The target is Lmo0474, a Listeria protein, and the sequence used here may be one domain of it. The site lies mainly across its strands and adjoining loops, where acidic side chains sit beside hydrophobic ones and a pair of lysines. The binder is a 126-residue nanobody.

Target sequence: MQNDMYNNIRLSVIQLIDSKKENLKENNIKLTIIKNEKDGYVVELDNDKCMAEIVVEEPTYTPYRYISFEVVSLMDGKVKIIYSWYDDETSQWSDIEKELNKGIQFLNNFKTMEQ

Starting nanobody: QVQLVETGGGLVQPGGSLRLSCTASGFLLGFNFMNWVRQAPGKGLEWLSGITKYGSKTYYADSVKGRFTISRDNAKNTLYLQMNSLQPDDTAVYFCAKLKPNYGDYDDWDIAIDYWGQGTQVTVSS

The two are predicted to dock like this:
Amino acid sequence: MQNDMYNNIRLSVIQLIDSKKENLKENNIKLTIIKNEKDGYVVELDNDKCMAEIVVEEPTYTPYRYISFEVVSLMDGKVKIIYSWYDDETSQWSDIEKELNKGIQFLNNFKTMEQ
Amino acid sequence: QVQLVETGGGLVQPGGSLRLSCTASGFLLGFNFMNWVRQAPGKGLEWLSGITKYGSKTYYADSVKGRFTISRDNAKNTLYLQMNSLQPDDTAVYFCAKLKPNYGDYDDWDIAIDYWGQGTQVTVSS
């Protein structure tokens, strides 16, 4: 059970998000857990201007291996995806952690500032 | 190959209702923020509505808020738009769409669409 790559990644993402709870609160980002089951972990991060959805699942018909991360801006009656990332078979945990942090930063700043 | 197929359009009288469907192949609608857009004759593309993967959040343009309802059924890989209180100004070709990330240029809505279908015609006339 603990040697299942999907389960290990799901649990690691849960731990990463939990470690971010205080920082998210300090930045006025509302964390909502939509699903937390063995077959999927889905969280939403909200502020006044953006919404992000992180999905960790073992999908049947999607272009990602386990992880979808999208950040959507809702400014001025327009909808725009301002960040997206999807894992694949080459993604290591270090890649996943880096991209999750980067997407949260887009949400915080609504800018591509981390270069 | 990814394909989006819209159905359910038609001719309806003012005040009538229609339900549009969009079925995807090549990827699941259930992981993406999905959208409905329309194009009236001789006009540009108008964003109408968006929905999160699990439907926890829905968003509407002011022009359709209160009249249109977006929903999805991930088990059927299908996106829906329930349209009520239709008026002649709602006449357009309706598309479901997956947006692509647009990191630097917020002014060009058309570049933001990654996939969209052939569309389904909705005509509202008395």

All structures and changes in binding below come from computation, and none has been observed experimentally. Numbering runs sequentially along each chain and follows no antibody scheme.

At the start, the nanobody's CDR1 lies against the target's Y61–P63 loop and M51, V72 and V79. CDR2 faces target E44, D46, E53 and E57, while CDR3 runs along target K80–Y83. Each design adds mutations to the incumbent, the best design so far, and they are carried forward only if it becomes the new incumbent.

If N102M and D114L are made in CDR3, binding is predicted to improve greatly, and this design becomes the incumbent. M102 keeps the backbone hydrogen bond to target I81 but gives up packing against K80, while position 114 has no lasting contact before or after. Elsewhere, binder N32 gains hydrogen bonds to target E53 and E70, and binder K98 gains a salt bridge to E70. The benefit may therefore be indirect, and neither mutation can be credited alone.

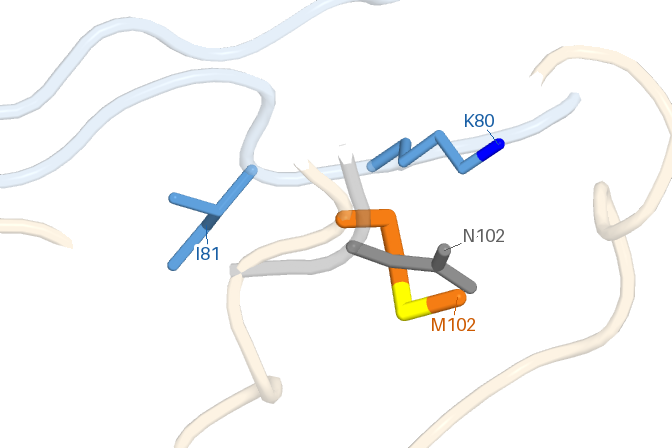
N102M beside target K80 and I81, with the old side chain in gray, the new one in orange and target residues in blue. Only one of the repeated predictions is pictured each time, with dashes for its possible hydrogen bonds; only those that persist from model to model count as bonds in the text.

With G30D and N32H in CDR1, the modelled interface is far worse than the incumbent's. D30 brings a negative charge near target E57. H32 still hydrogen-bonds to target S68 but lacks the asparagine's bonds to E53 and E70, and binder F33 and K53 also lose backbone bonds. Both charge repulsion and the bulkier ring could be unsettling this region.

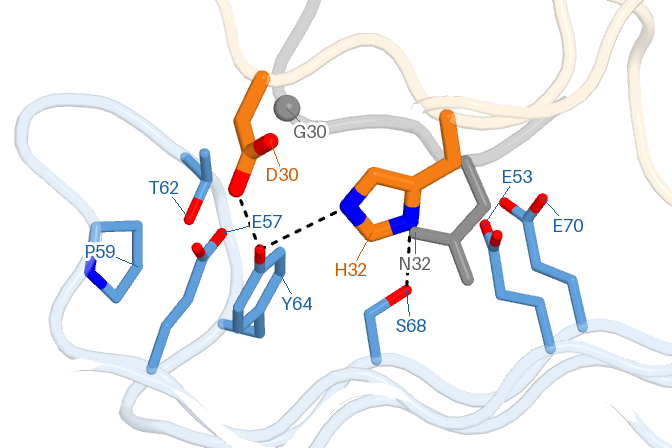
N32H and G30D among target E53, E57, S68 and E70.

G30D and the CDR3 mutation W109Y, placed in the incumbent, shift predicted binding unfavorably. Y109 rests against target K78, as the tryptophan does. D30 picks up contacts with target P59 and the Y61 backbone, but again sits near E57, and binder N32 loses its backbone bond to target E70. These changes make the aspartate the likelier cause.

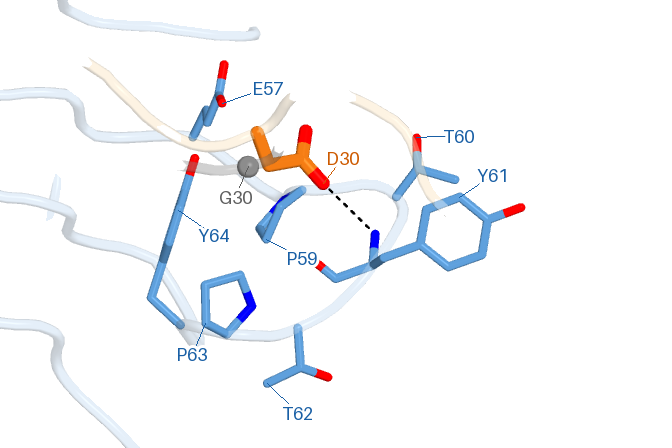
G30D beside target E57 and the P59–Y64 stretch.

The design carrying Y54E in CDR2 and D108Y in CDR3 is predicted to be strongly affinity-reducing. In the incumbent, Y54 lies against target V42 and hydrogen-bonds to E57, whereas D108 only grazes target K80. The mutant cannot be placed reliably, so its contacts are unknown, but a glutamate plausibly suits this acidic surface poorly.

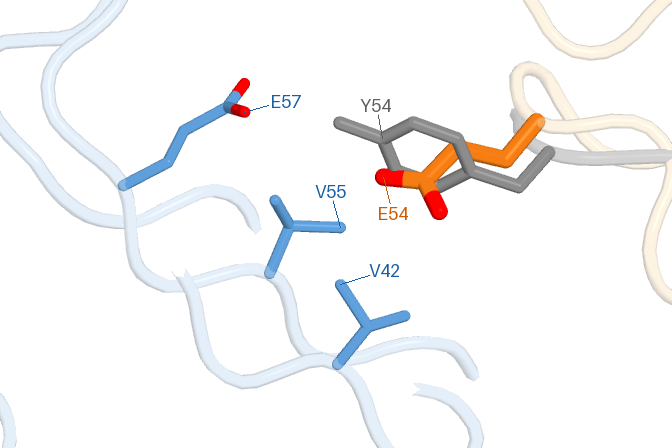
Y54E with target V42, V55 and E57.

If Y54A and Y59F are made in CDR2, binding is expected to be severely compromised. Alanine has neither the ring that meets target V42 nor the hydroxyl that can bond to E57. Phenylalanine retains the ring that Y59 sets against target L74, so it seems the milder change, though there is no dependable model of the complex to confirm this.

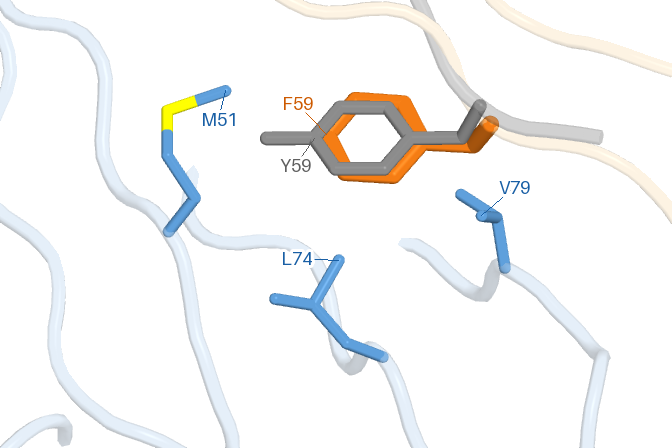
Y59F with target M51, L74 and V79.

For K98I and W109Y in CDR3, the computed interface is about as good as the incumbent's, which stays in place. I98 loses the salt bridge to target E70, Y109 keeps the contact with target K78, and framework residue W47 gains one with target G77. The salt bridge appears dispensable, unless the other changes offset its loss.

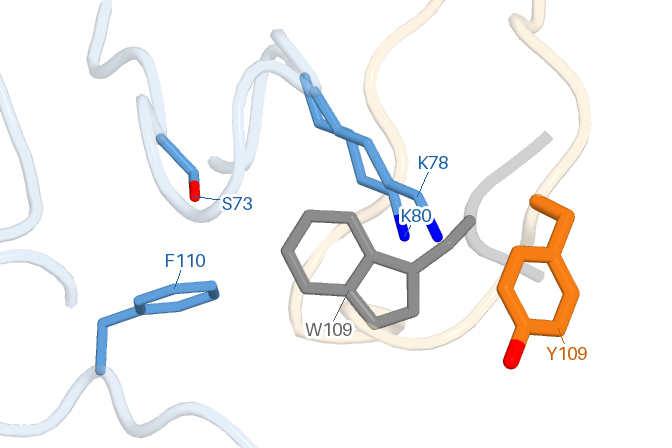
W109Y with target S73, K78, K80 and F110.

Introducing Y54Q and D108N moves predicted binding sharply downward, leaving no trustworthy bound arrangement. Glutamine can form hydrogen bonds and adds no negative charge, but offers target V42 no aromatic ring. Since binder D108 hardly meets the target, loss of the tyrosine is the simplest reading of all three Y54 designs, although each includes a second mutation.

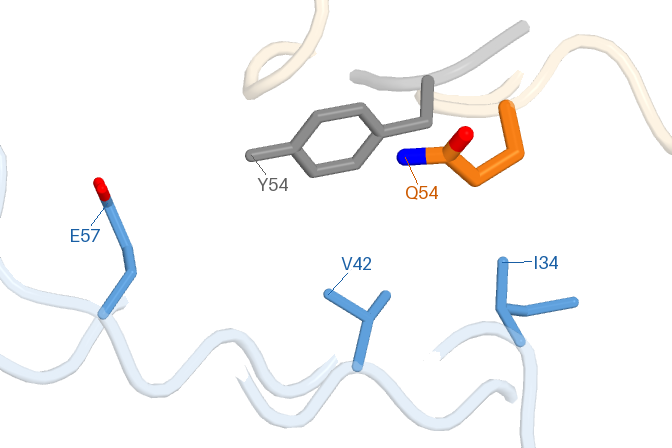
Y54Q with target I34, V42 and E57.

The pairing of F33N in CDR1 with Y59H in CDR2 is computed to be strongly affinity-reducing. In the incumbent, F33 covers target M51, V72 and V79, and Y59 leans on target L74. The mutant's position is uncertain, but two more polar side chains would probably cover this hydrophobic patch less well.

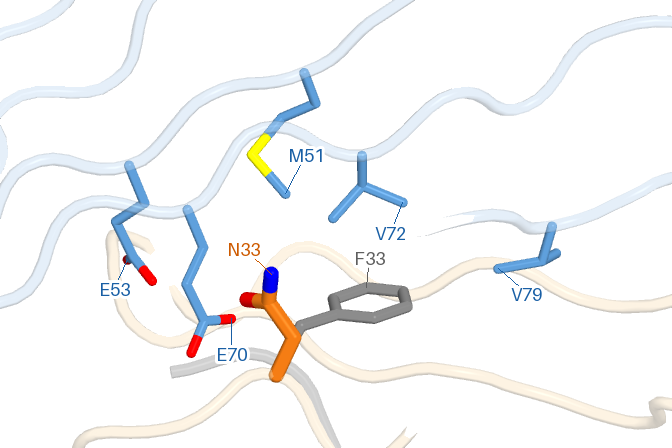
F33N, laid onto the earlier design's pose, with target M51, E70, V72 and V79.

If N32Q and K98L are made, predicted binding suffers greatly, and the nanobody has no reliable placement. The incumbent's N32 hydrogen-bonds to target E53, S68 and E70, and its K98 pairs with E70. Because the earlier design with K98I tolerates losing that salt bridge, suspicion falls on glutamine, whose extra methylene may put the amide out of register.

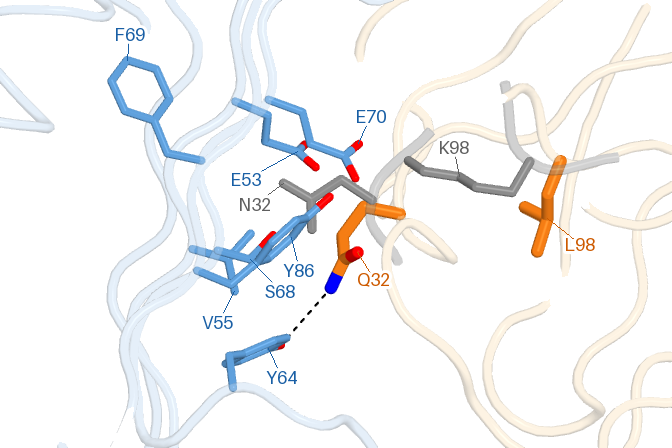
N32Q and K98L with target E53, S68 and E70.

With G30D and the CDR3 mutation L99A, the interface is predicted to be far poorer than the incumbent's. L99 nestles against target V79 and I81, whereas alanine scarcely reaches I81, so lost packing may contribute. D30 now contacts target T62, so repulsion from E57 cannot be the whole account of G30D. All three designs containing it lose the backbone bond from binder position 32 to target E70, suggesting that glycine helps shape CDR1.

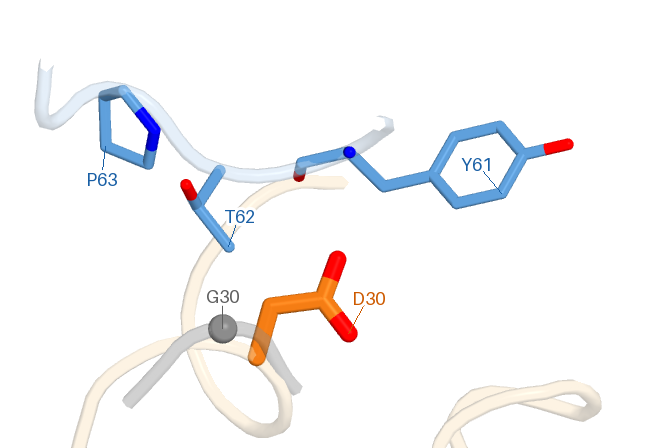
G30D beside target Y61, T62 and P63.

Y103S and Y106L, placed in the incumbent's CDR3, leave predicted binding about where it is and are not kept. Y103 lies against target I82 and Y83, and Y106 against target F110, while neither replacement holds a contact. These rings seem to contribute little in this incumbent.

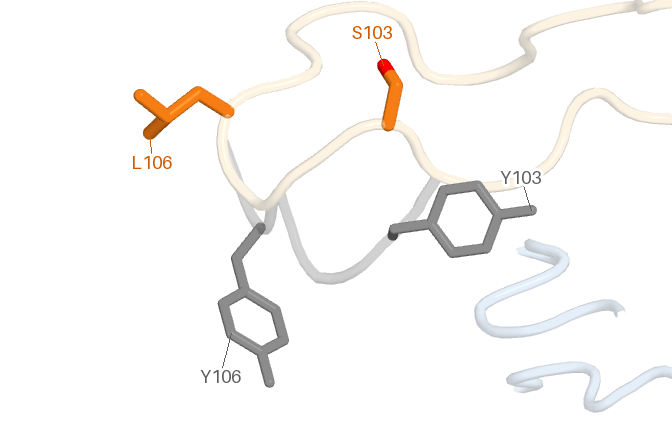
Y103S and Y106L, with the old binder laid onto the new pose and no target residue near enough to draw.

The design with M102D and W109Y is predicted to be affinity-enhancing and becomes the incumbent. D102 retains the backbone bond to target I81 and adds packing and a salt bridge with K80. Y109 now lies along target K78–K80 and hydrogen-bonds to the V79 backbone. Binder G104 and Y106 also gain hydrogen bonds, to target K80 and S73 respectively. Earlier designs with W109Y show only its K78 contact, so D102 may help seat the loop where the tyrosine can do more.

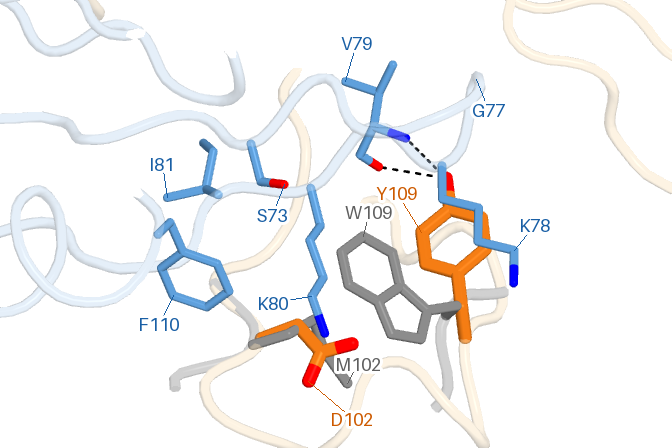
W109Y and M102D with target S73 and K78–I81.

If G26A and F33W are made in CDR1, binding is expected to be essentially unchanged, so the incumbent stays. Position 26 only brushes target Y61 either way. W33 keeps the contacts with target M51, V72 and E70 and also reaches L74, V79 and I81. The patch appears to have room for a larger ring, though the pair brings no net gain.

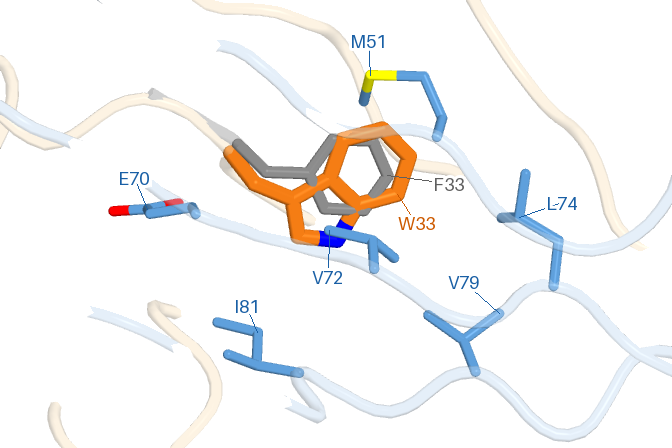
F33W with target M51, E70, V72, L74, V79 and I81.

For K57R in CDR2 and Y109F, the modelled interface is far worse than the incumbent's. R57 preserves the salt bridges to target E44 and D46 but approaches the like charge of target K30. F109 has no hydroxyl to offer the backbone of target V79 and loses steady contact altogether, while binder G104 and Y106 lose contacts with target K80. The hydroxyl may anchor this part of CDR3.

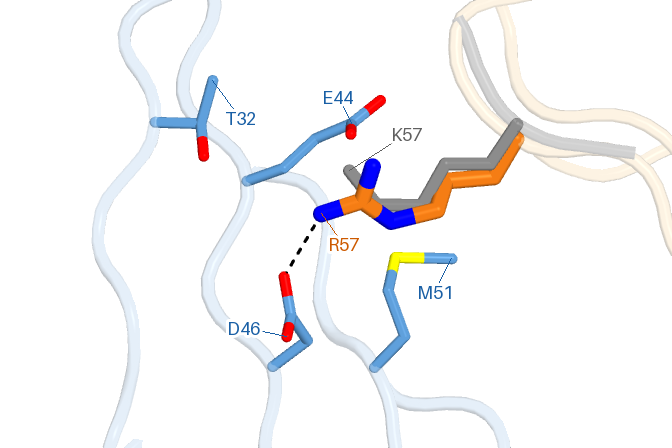
K57R with target T32, E44, D46 and M51.

Placing K100Y and Y106F in CDR3 weakens predicted binding. Position 100 goes from a glancing contact with target I81 to none that persists. Binder F106 still meets target K80 and F110, but lacks the tyrosine's hydrogen bond to S73 and its packing against M75. Those losses offer a plausible explanation, although K100Y may contribute.

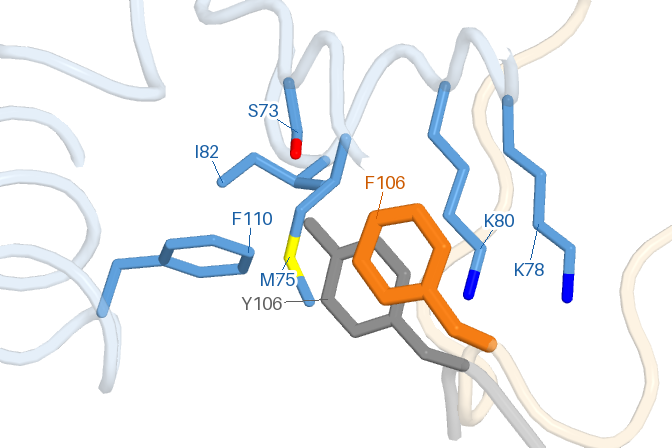
Y106F with target S73, M75, K80 and F110.

The D102G and Y109F design is classed as strongly affinity-reducing in the prediction. Glycine keeps the backbone bond to target I81 but cannot form the K80 salt bridge, and F109 again disengages. Binder Y103 and G104 lose contacts too, consistent with a wider loosening of CDR3.

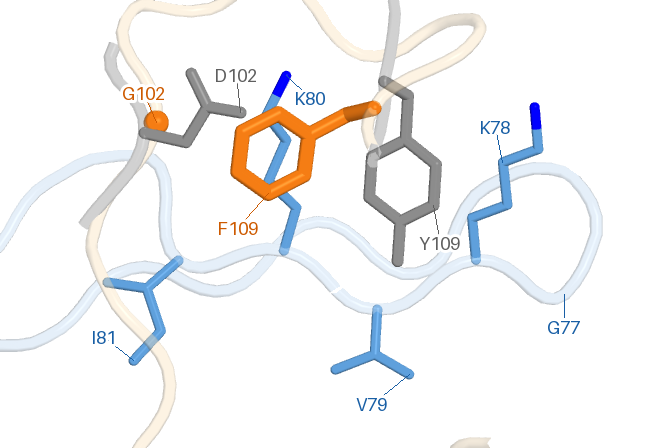
Y109F and D102G along target G77–I81.

If K57R is made with A112D in CDR3, binding is expected to weaken. R57 still pairs with target E44 and D46, and position 112 has no stable contact in either form, so the mutated residues' own contacts do not explain the result. Elsewhere some contacts form, while binder F33, L99 and G104 lose theirs with target M51, I81 and K80 respectively.

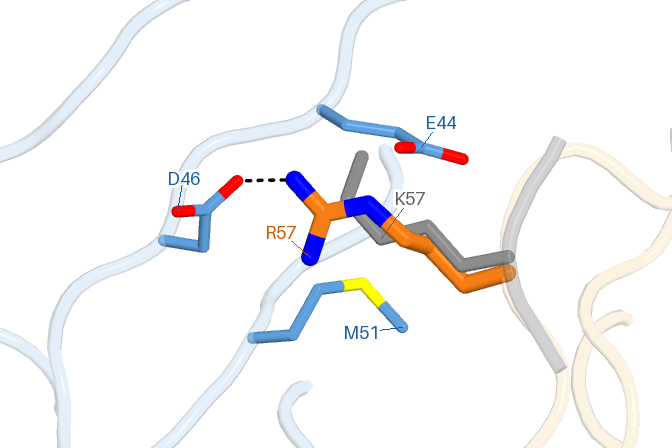
K57R with target E44, D46 and M51.

With Y103F and Y106T, the computed interface is worse than the incumbent's. Y103 packs against target I82 and F106, whereas F103 only skims I82 and S84. T106 gives up target S73, M75 and F110 and hardly reaches K80, to which binder G104 also loses its bond. Replacing both tyrosines is tolerated in the earlier incumbent, so they may matter more once D102 and Y109 are present, though the replacements also differ.

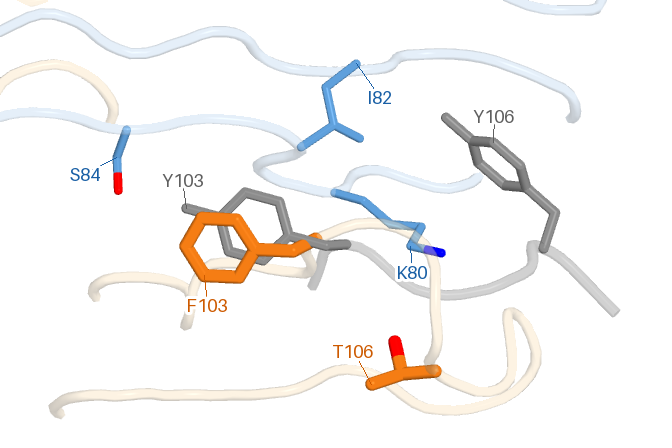
Y106T and Y103F, with the old binder laid onto the new pose, beside target K80, I82 and S84.

The best design overall is the one produced by M102D and W109Y, which differs from the start by N102D, W109Y and D114L. It is predicted to bind far better than the starting nanobody, and its interface is modelled with confidence.

Final nanobody: QVQLVETGGGLVQPGGSLRLSCTASGFLLGFNFMNWVRQAPGKGLEWLSGITKYGSKTYYADSVKGRFTISRDNAKNTLYLQMNSLQPDDTAVYFCAKLKPDYGDYDDYDIAILYWGQGTQVTVSS

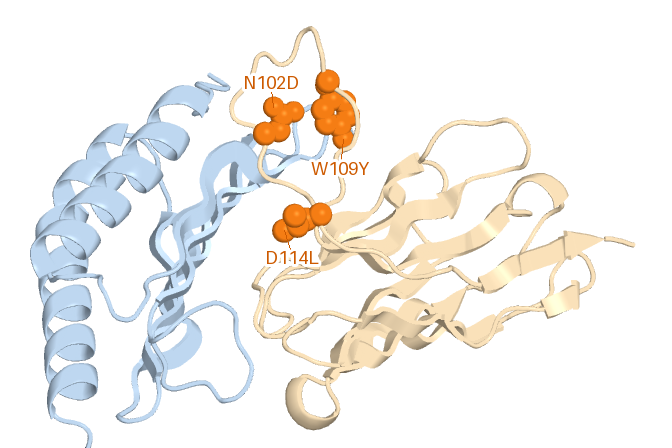
The whole final complex, with the target in pale blue, the binder in pale orange and side chains that differ from the start as orange spheres.

The predictions favor a binder that matches three parts of this site, though paired mutations make each residue's role an inference. On the target's acidic face, they favor a compact amide at binder position 32, tyrosine at 54, and the retained K53 and K57 opposite target E57, E44 and D46. Over the hydrophobic patch around target M51, V72, L74, V79 and I81, they favor phenylalanine or tryptophan at 33, with Y59 and L99 alongside. Along target K78–I81, they favor aspartate at 102 together with tyrosine at 109, supported by binder Y103 and Y106. Binder K98 appears less essential, and L114 is carried along without a steady contact.

The changes to avoid, by the same predictions, are aspartate at binder position 30, larger residues at 32, a small polar residue at 33, loss of the ring at 54, arginine at 57, a shortened side chain at 99 and, once D102 is in place, removal of the hydroxyls at 106 and 109.